# A minibinder for the N-terminal edge of the pyruvate dehydrogenase complex repressor

The surface covered by this binder lay at the N-terminal end of the pyruvate dehydrogenase complex repressor from Gammaproteobacteria. An extended strand offered its backbone for pairing, and beside it, helices and a loop presented a tyrosine among charged side chains.

The target sequence: MTVKVTTQKVSDQVAERLEKLILDGSLPAGGKLASERDLALDYGVSRPSVRDAIKKLEAQGLVTRKQGDGTFVTKKLNDPFAEPLFELLANSPDSHYDLLEFRFALEGVTSYYAALRGTPSEFDDIRHAFLSIEQLADSEDLDLVAAAVVKFYLAIADASHNVMLLHLLRGLKDLLIHNVKENLVVFQSHNEIRQQLNLHRTELMETIVNGEPEQARQANRRHLAYIEKSLLALDQDNNKLQGSVRRLLSSPKR

The starting minibinder, 93 residues long: GPGDFVFEIRPATSLLAADPRDRAFFARVRREGAAPDDEDNTLVLLVIVNIDDGGDVEVNIFYEEGKDALLDDFQASPGFADFLAELIRLARQ

Predicted structure:
Amino acid sequence: MTVKVTTQKVSDQVAERLEKLILDGSLPAGGKLASERDLALDYGVSRPSVRDAIKKLEAQGLVTRKQGDGTFVTKKLNDPFAEPLFELLANSPDSHYDLLEFRFALEGVTSYYAALRGTPSEFDDIRHAFLSIEQLADSEDLDLVAAAVVKFYLAIADASHNVMLLHLLRGLKDLLIHNVKENLVVFQSHNEIRQQLNLHRTELMETIVNGEPEQARQANRRHLAYIEKSLLALDQDNNKLQGSVRRLLSSPKR
Amino acid sequence: GPGDFVFEIRPATSLLAADPRDRAFFARVRREGAAPDDEDNTLVLLVIVNIDDGGDVEVNIFYEEGKDALLDDFQASPGFADFLAELIRLARQ
């Protein structure tokens, strides 16, 4: 038997719980929060503590207080790329892996159809985007590298000739750049990982421009799976994404 | 003894106690010798105790803003061990 004790300010914990509800949509954009009195009763905390939690959310841009009327989730969160929602997603370890899983589901399909449907001109665009990444191999500007990597994936989406996939991925461009940059930061000091990622992108480009749909799909899947495996391995060593590791390595705690 | 604390623990309900094994409690903790209405020497705590199937215990203590130093003093006091023992006893009922 062991006893583990943790302490935390109640306002921080209430704020974190409300943030989670905003992120998962349980508290929708523009929606009204329960009153401070009702929140205090529901969470078993003082009204001043709830007020402090709400002030933290307001400082983050997640809610707007209307004196005399209540507190509302910011309407700009209906735009999934609005600055407050972007920052919430960017700072959540689980959201990083969620976006990688999303990429895993969609980018294999775009790679498949790019190989099947791409024109010679579109294949040239994919080759040029790939070469731009190679020209930046030694760059210290990880924003520029991440943008080049996403430009490569968007060139593949263009060649897929699926307008829904293309516009969905274009709409997520900034989140994709952030996700790629975050990976690059983690891998910056790991030359073997970076070299393997380059080999995966080479294979992906070649299978697409050679018109090999299933091989392109599998090349993309291997690439993203390798990214996930590498992030998990380094996270265990550094505790950098400890929450995400728990989600992937253990049963959900109930 | 000097520098010790007294406490009262009551059952509570809270949405922060989401796990079926969570037991929630309110606690009022006061520096020994302080008047009962001395808010500067009083901690009002929400406590969530979880005892897993293996008997391992997790105690999560939530406290108010501005009480960092008082909480630190309580955790360093002899009364804190008694507090944890009573929480665990109550959580097992």
């Amino acid at each position: 038997m062991t006893v583990k004790v943790t302490t935390q300010k109640v306002s921080d914990q209430v704020a974190e719980r409300l943030e989670k509800l905003i992120l998962d949509g349980s508290l929708p954009a523009g929606g009204k929060l329960a009153s401070e009195r009702d929140l205090a009763l529901d969470y078993g905390v003082s009204r001043p503590s709830v007020r402090d939690a709400i002030k933290k959310l307001e400082a983050q841009g997640l809610v707007t207080r209307k004196q005399g009327d209540g507190t509302f989730v910011t309407k700009k969160l209906n735009d999934p790329f609005a600055e407050p929602l972007f920052e919430l997603l960017a700072n959540s370890p689980d959201s990083h892996y969620d976006l990688l899983e999303f990429r895993f589901a969609l980018e294999g399909v775009t790679s498949y159809y790019a190989a099947l449907r791409g024109t010679p001109s579109e294949f040239d665009d994919i080759r040029h985007a790939f070469l731009s990444i190679e020209q930046l191999a030694d760059s210290e500007d990880l924003d520029l590298v991440a943008a080049a990597v996403v430009k490569f994936y968007l060139a593949i989406a263009d060649a897929s000739h699926n307008v829904m996939l293309l516009h969905l991925l274009r709409g997520l461009k900034d989140l994709l750049i952030h996700n790629v940059k975050e990976n690059l930061v983690v891998f910056q000091s790991h030359n073997e990982i970076r070299q393997q990622l380059n080999l995966h992108r080479t294979e992906l480009m070649e299978t697409i421009v050679n018109g090999e749909p299933e091989q392109a799909r599998q090349a993309n899947r291997r690439h993203l799976a390798y990214i996930e495996k590498s992030l998990l391995a380094l996270d265990q060593d550094n505790n950098k994404l400890q929450g995400s590791v728990r989600r992937l390595l253990s049963s959900p705690k109930r | 003894g000097p520098g010790d604390f007294v406490f009262e623990i009551r059952p509570a309900t809270s949405l922060l106690a989401a796990d079926p094994r969570d037991r929630a409690f309110f606690a009022r903790v006061r520096r020994e010798g302080a008047a009962p209405d001395d808010e500067d020497n009083t901690l009002v705590l929400l406590v969530i105790v979880n005892i897993d199937d293996g008997g391992d215990v997790e105690v999560n203590i939530f406290y108010e803003e501005g009480k960092d130093a008082l909480l630190d003093d309580f955790q360093a006091s002899p009364g804190f061990a008694d507090f944890l023992a009573e929480l665990i006893r109550l959580a097992r009922q």

All structures and outcomes here were computed rather than measured, so real binding may differ.

At the start, the binder's fourth strand paired with the target from Thr2 to Val10. A binder loop carrying Ser14, Leu15 and Leu16 covered target Tyr43, while binder Glu65 and Asp68 formed salt bridges with target Lys9. Each variant was built on the best design so far, which I'll call the working design, and compared with it.

## The paired strand and the loop over target Tyr43

The first variant made the substitutions R21E and Y63D, and predicted binding went down sharply. On the binder's pairing strand, Tyr63 had lain against target Thr7, Gln8 and Lys9. Aspartate kept the backbone hydrogen bonds and added a salt bridge to Lys9, but gave up the other two packing contacts, and binder Glu65 lost its own bridge to that lysine. Binder loop residue Arg21 had only grazed the target, so position 63 was the likelier cause, though it was not tested alone.

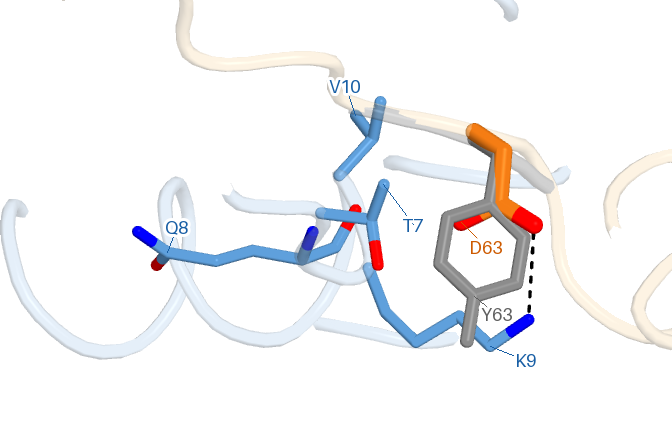
Y63D beside target Thr7, Gln8, Lys9 and Val10, with the old side chain gray, the new one orange and target residues blue. These views use one predicted model apiece and draw its polar contacts as dashes; the discussion ignores those that don't recur across predictions.

For L15P with V59F, the prediction was a large loss. Proline has no amide hydrogen, and the binder loop lost its backbone bonds to target Asp42 and Arg17, along with some neighboring contacts to Tyr43. On the binder strand, Phe59 stayed paired and added packing against target Val3 and Val5, which suggested that the trouble lay in the loop.

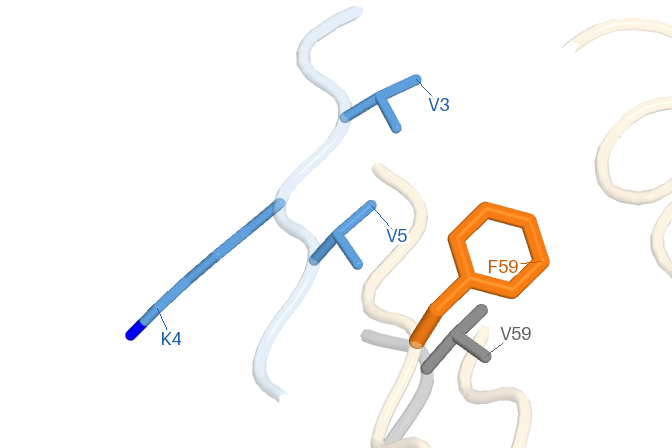
V59F beside target Val3, Lys4 and Val5.

S14T with A18Q improved predicted binding relative to the working design. In the binder loop, Thr14 kept serine's hydrogen bond to the backbone of target Tyr43 and still rested against that residue. Where alanine had scarcely reached target Arg17, the longer glutamine packed against it and made a hydrogen bond. That was a plausible source of the gain, although the substitutions were never separated. Both were carried forward.

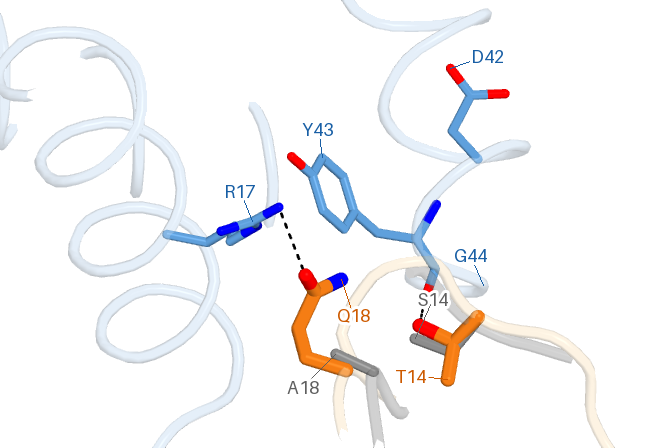
S14T and A18Q with target Arg17, Asp42, Tyr43 and Gly44.

When T14I was made alone, expected binding fell steeply. Isoleucine is branched like threonine but lacks the hydroxyl that serine and threonine could offer to the backbone of target Tyr43. That bond may therefore have mattered greatly, but the variant could not be placed reliably on the target, leaving its contacts unknown.

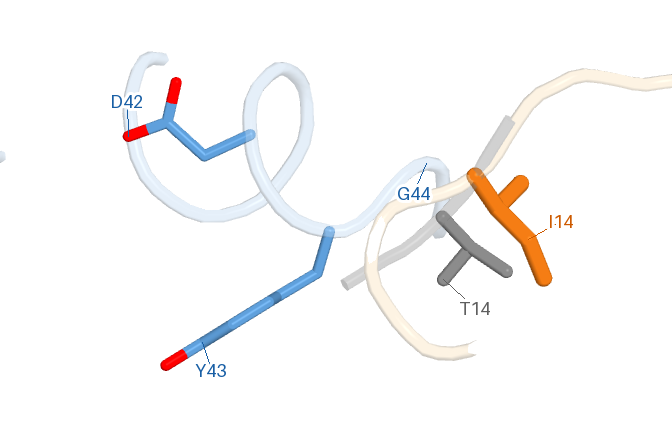
T14I near target Asp42, Tyr43 and Gly44.

## Side chains along the strand and its neighboring loops

The computed call for F62L was a gain, and leucine joined the working design. At this binder strand position, phenylalanine had contacted target Gln8, Val10 and Gln13. Leucine kept Gln8 and Gln13, while nearby binder Glu64 gained a hydrogen bond to target Ser49. Perhaps the smaller hydrophobic side chain let this end of the strand settle more comfortably.

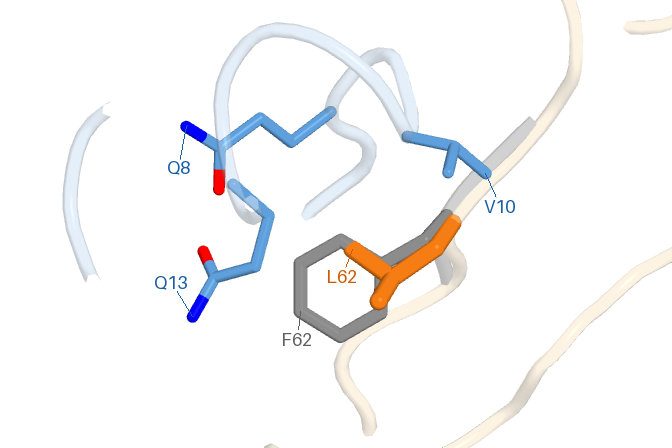
F62L among target Gln8, Val10 and Gln13.

Two loop substitutions, L15H and E65Y, weakened modelled binding relative to the working design. Histidine preserved leucine's contacts with target Asp42 and Tyr43. Tyrosine still leaned on target Lys9, but lost glutamate's salt bridge to it and the hydrogen bond to target Ser11. Those polar contacts may have been worth more than relief from the like charge of target Asp52.

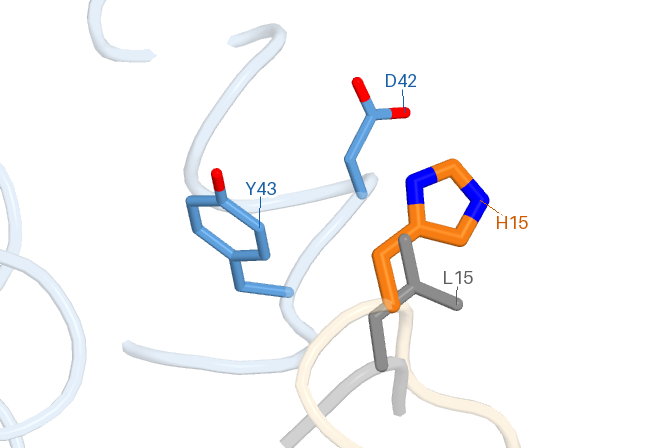
L15H against target Asp42 and Tyr43.

With N60W and F80L, predicted binding went down. On the binder strand, Asn60 had hydrogen bonded to target Thr6. Tryptophan traded that bond for packing against Thr6 and the target's Arg246, Arg247 and Leu248. In the binder's second helix, position 80 lost its faint touch on target Val5, and Ile88 came off target Val3. Either substitution could have been responsible.

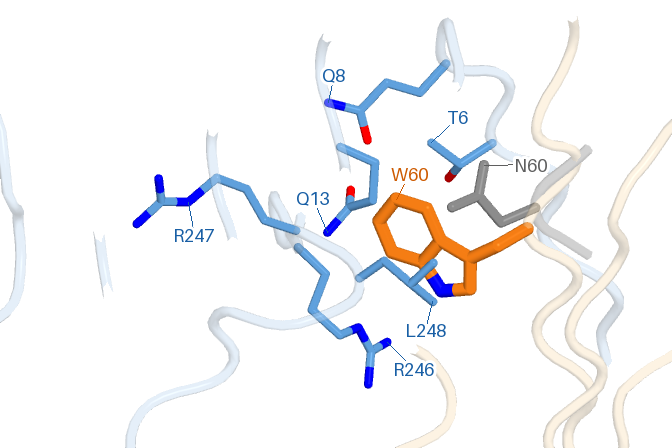
N60W with target Thr6, Gln8, Gln13, Arg246, Arg247 and Leu248.

The prediction for D56M was essentially no change, and aspartate stayed. Near the beginning of the binder strand, methionine gave up the hydrogen bonds to target Thr2, and binder Ile88 again left target Val3. Bonds so close to a chain end, where water competes readily, may have contributed little.

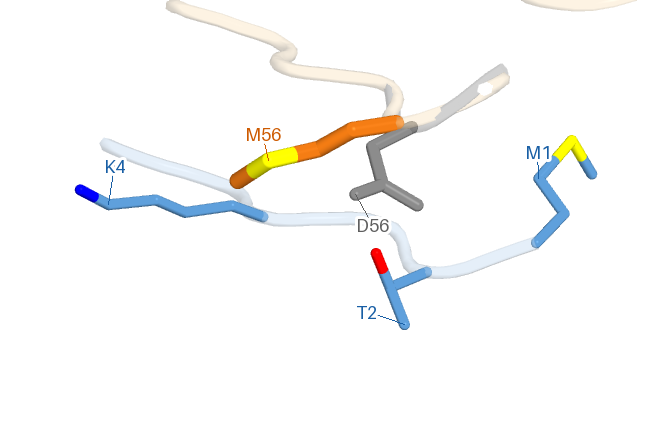
D56M near target Met1, Thr2 and Lys4.

G55W with L62Q left predicted binding far weaker than in the working design. Binder position 55 only brushed the target's first residues, before and after. Farther along the strand, polar Gln62 contacted target Val10 and Gln13 but not Gln8. Binder Ile61 also lost its packing on target Thr7, and binder Glu64 its bonds to target Ser46 and Ser49. This end of the strand seemed disturbed, though replacing a flexible glycine could also have been costly.

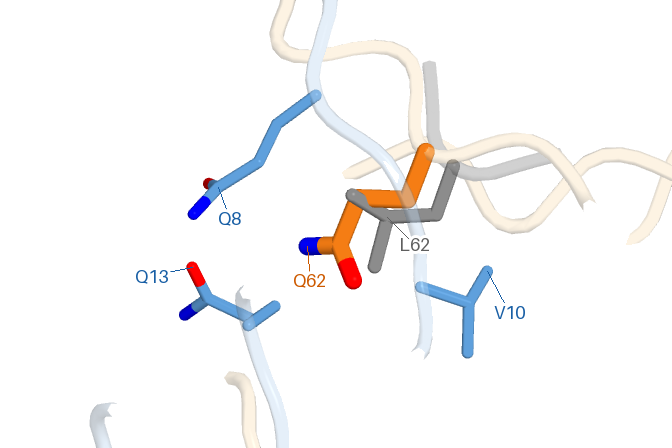
L62Q among target Gln8, Val10 and Gln13.

## Around target Gly44 and back along the strand

When F26H was made in the binder's second strand, predicted binding went up. Phenylalanine had simply rested on target Gly44. Histidine kept a ring there and added a hydrogen bond to the glycine's backbone, which probably suited that accessible polar group better. The gain came even though binder Glu64 lost its bond to target Ser49, and His26 was carried forward.

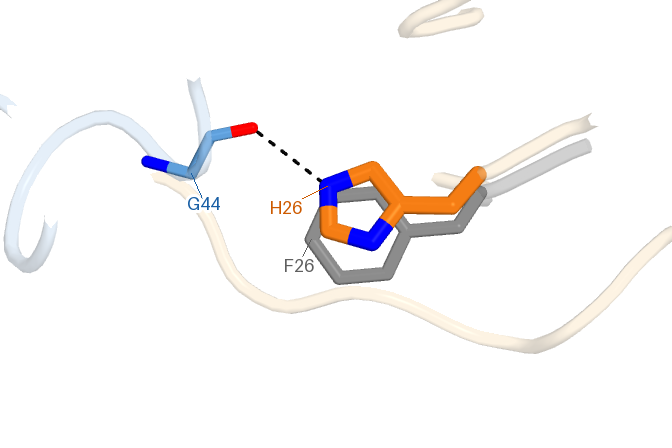
F26H against target Gly44.

The computed call for V57I with V59M was about even, so neither was kept. Both binder strand residues stayed paired with the target. Isoleucine met target Val3 as valine had, while methionine added contact with target Val5. Backbone pairing apparently mattered more here than extra hydrophobic bulk.

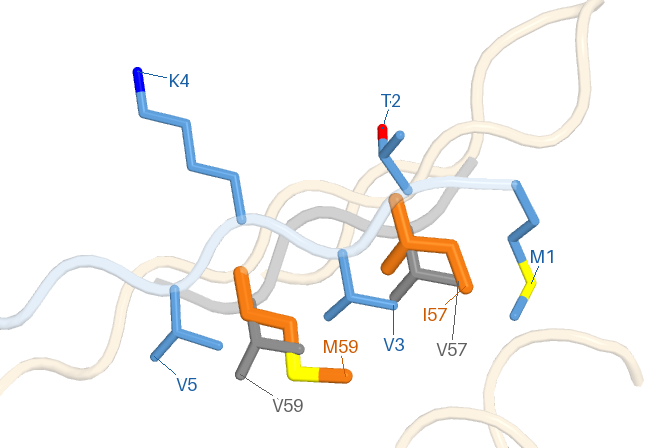
V57I and V59M along target Met1 through Val5.

T14F with I61Q greatly weakened expected binding relative to the working design. The binder loop again lost the hydroxyl directed at target Tyr43, and a polar side chain replaced the strand isoleucine that had covered target Thr7. No trustworthy arrangement of the complex emerged. The earlier T14I result suggested that the loop substitution could have sufficed, leaving the cost of I61Q unknown.

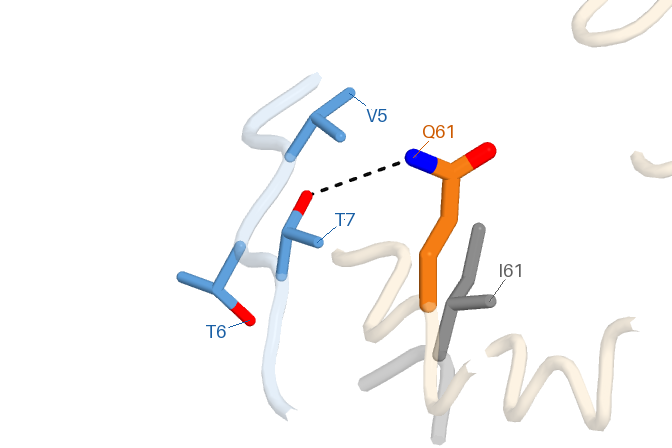
I61Q near target Val5, Thr6 and Thr7.

With E64I, in the binder loop just beyond the pairing strand, predicted binding dropped sharply. Glutamate had only skimmed target Val10, Ser46 and Ser49, and isoleucine packed against the first two. However, binder Tyr63 lost target Thr7, and binder Glu65 lost both its salt bridge to target Lys9 and its hydrogen bond to Ser11. The new packing seemed to come at the neighbors' expense.

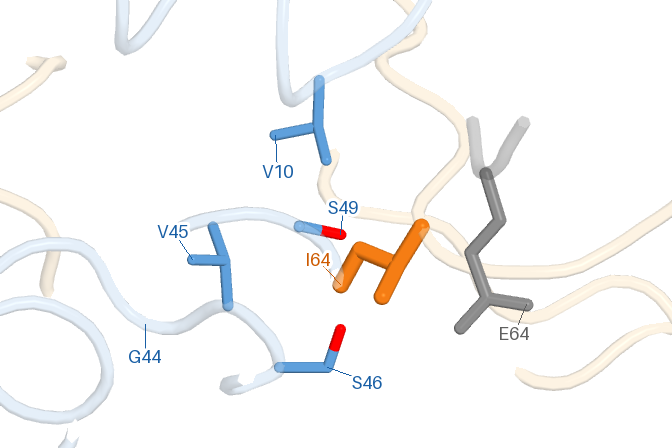
E64I with target Val10, Gly44, Val45, Ser46 and Ser49.

For V59Y, the prediction was little change, and valine remained. Tyrosine preserved the strand pairing and reached target Val3 and Val5, but binder Val57 and Leu84 lost their respective contacts with those residues, so the ring appeared merely to take over their job. This tolerance of an aromatic also pointed to proline as the likelier problem in the L15P and V59F variant.

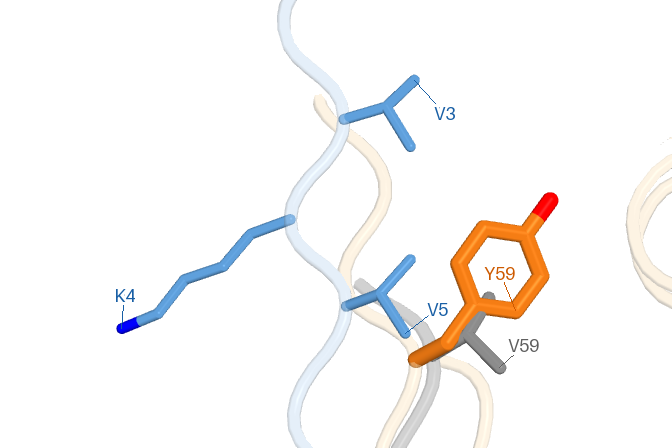
V59Y beside target Val3, Lys4 and Val5.

## The patch from target Asp42 to Val45

L16F with L46K made modelled binding much weaker than in the working design. In the binder loop, Phe16 added target Val14 and Val45 to leucine's contacts. On the binder's third strand, Lys46 turned a marginal contact into packing on Val45 and a bond to the backbone of target Gly44. Meanwhile, binder His26 lost its own bond to that glycine, Leu15 its backbone bond to target Asp42, and Thr14 its packing on target Tyr43. The longer or bulkier side chains may have displaced more valuable interactions.

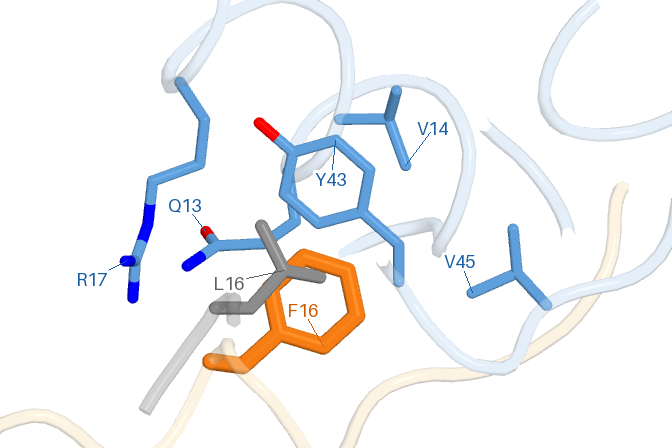
L16F among target Gln13, Val14, Arg17, Tyr43 and Val45.

When L46F and I88L were made together, predicted binding fell a long way. Binder Phe46, like leucine, hardly touched target Tyr43 and Val45, while binder Thr14 and His26 lost their packing on target Tyr43 and Gly44. In the binder's second helix, Leu88 retained only a light touch on target Val3. Crowding at position 46 was a possible explanation, but no variant isolated it.

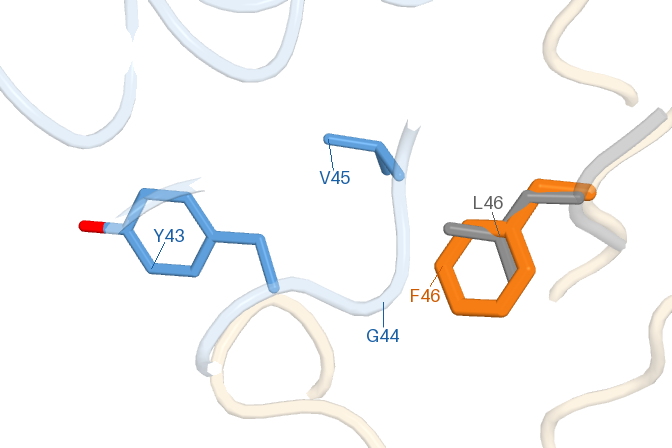
L46F near target Tyr43, Gly44 and Val45.

The computed call for L15A with L62Q was a loss. In the binder loop, alanine kept the backbone bond to target Asp42 and the contact with Tyr43, but no longer packed against Asp42. Binder Leu62 by now touched target Gln8, Val10 and Gln13. Glutamine again gave up Gln8, and binder Ile61 again lost target Thr7. Thinner packing at either site could have explained the result.

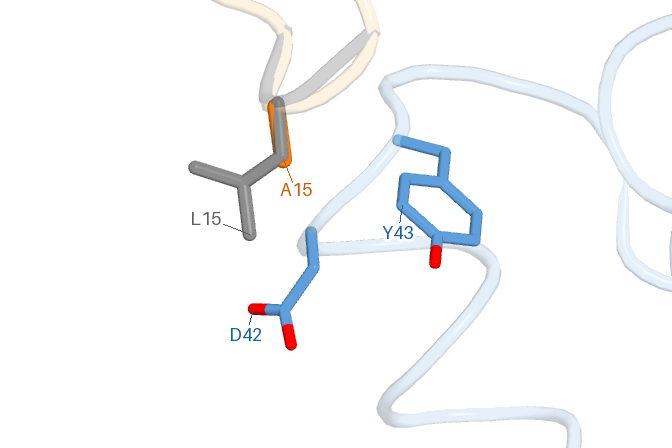
L15A against target Asp42 and Tyr43.

## The whole interface

The best design carried S14T, A18Q, F26H and F62L. Its predicted binding was far better than that of the start, and its interface was modelled with confidence.

The final sequence: GPGDFVFEIRPATTLLAQDPRDRAFHARVRREGAAPDDEDNTLVLLVIVNIDDGGDVEVNILYEEGKDALLDDFQASPGFADFLAELIRLARQ

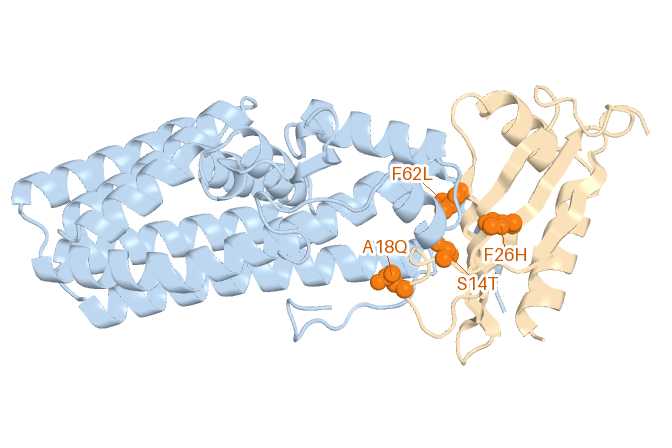
The final complex, with the target pale blue, the binder pale orange and side chains that differ from the start as orange spheres.

So what did this target want? The predictions favored a binder strand paired through positions 57, 59, 61 and 63. Positions 56, 57 and 59 tolerated the larger side chains tried, without benefit. Farther along, leucine was preferred to phenylalanine at 62, and the better designs kept Asn60 for hydrogen bonding, Ile61 and Tyr63 for packing on target Thr7, and glutamates at 64 and 65, the latter facing target Lys9.

Around target Tyr43, the predictions favored a small hydroxyl side chain at binder position 14, leucines at 15, 16 and 46, a glutamine at 18 reaching target Arg17, and a hydrogen-bonding ring at 26 against target Gly44. They argued against hydrophobic replacements at 14 and 64 and, less certainly because the substitutions came in pairs, against proline at 15, glutamine at 62 and larger residues at 46. Above all, they favored adding contacts only where the loop's hold on target Tyr43 and the salt bridges to target Lys9 survived.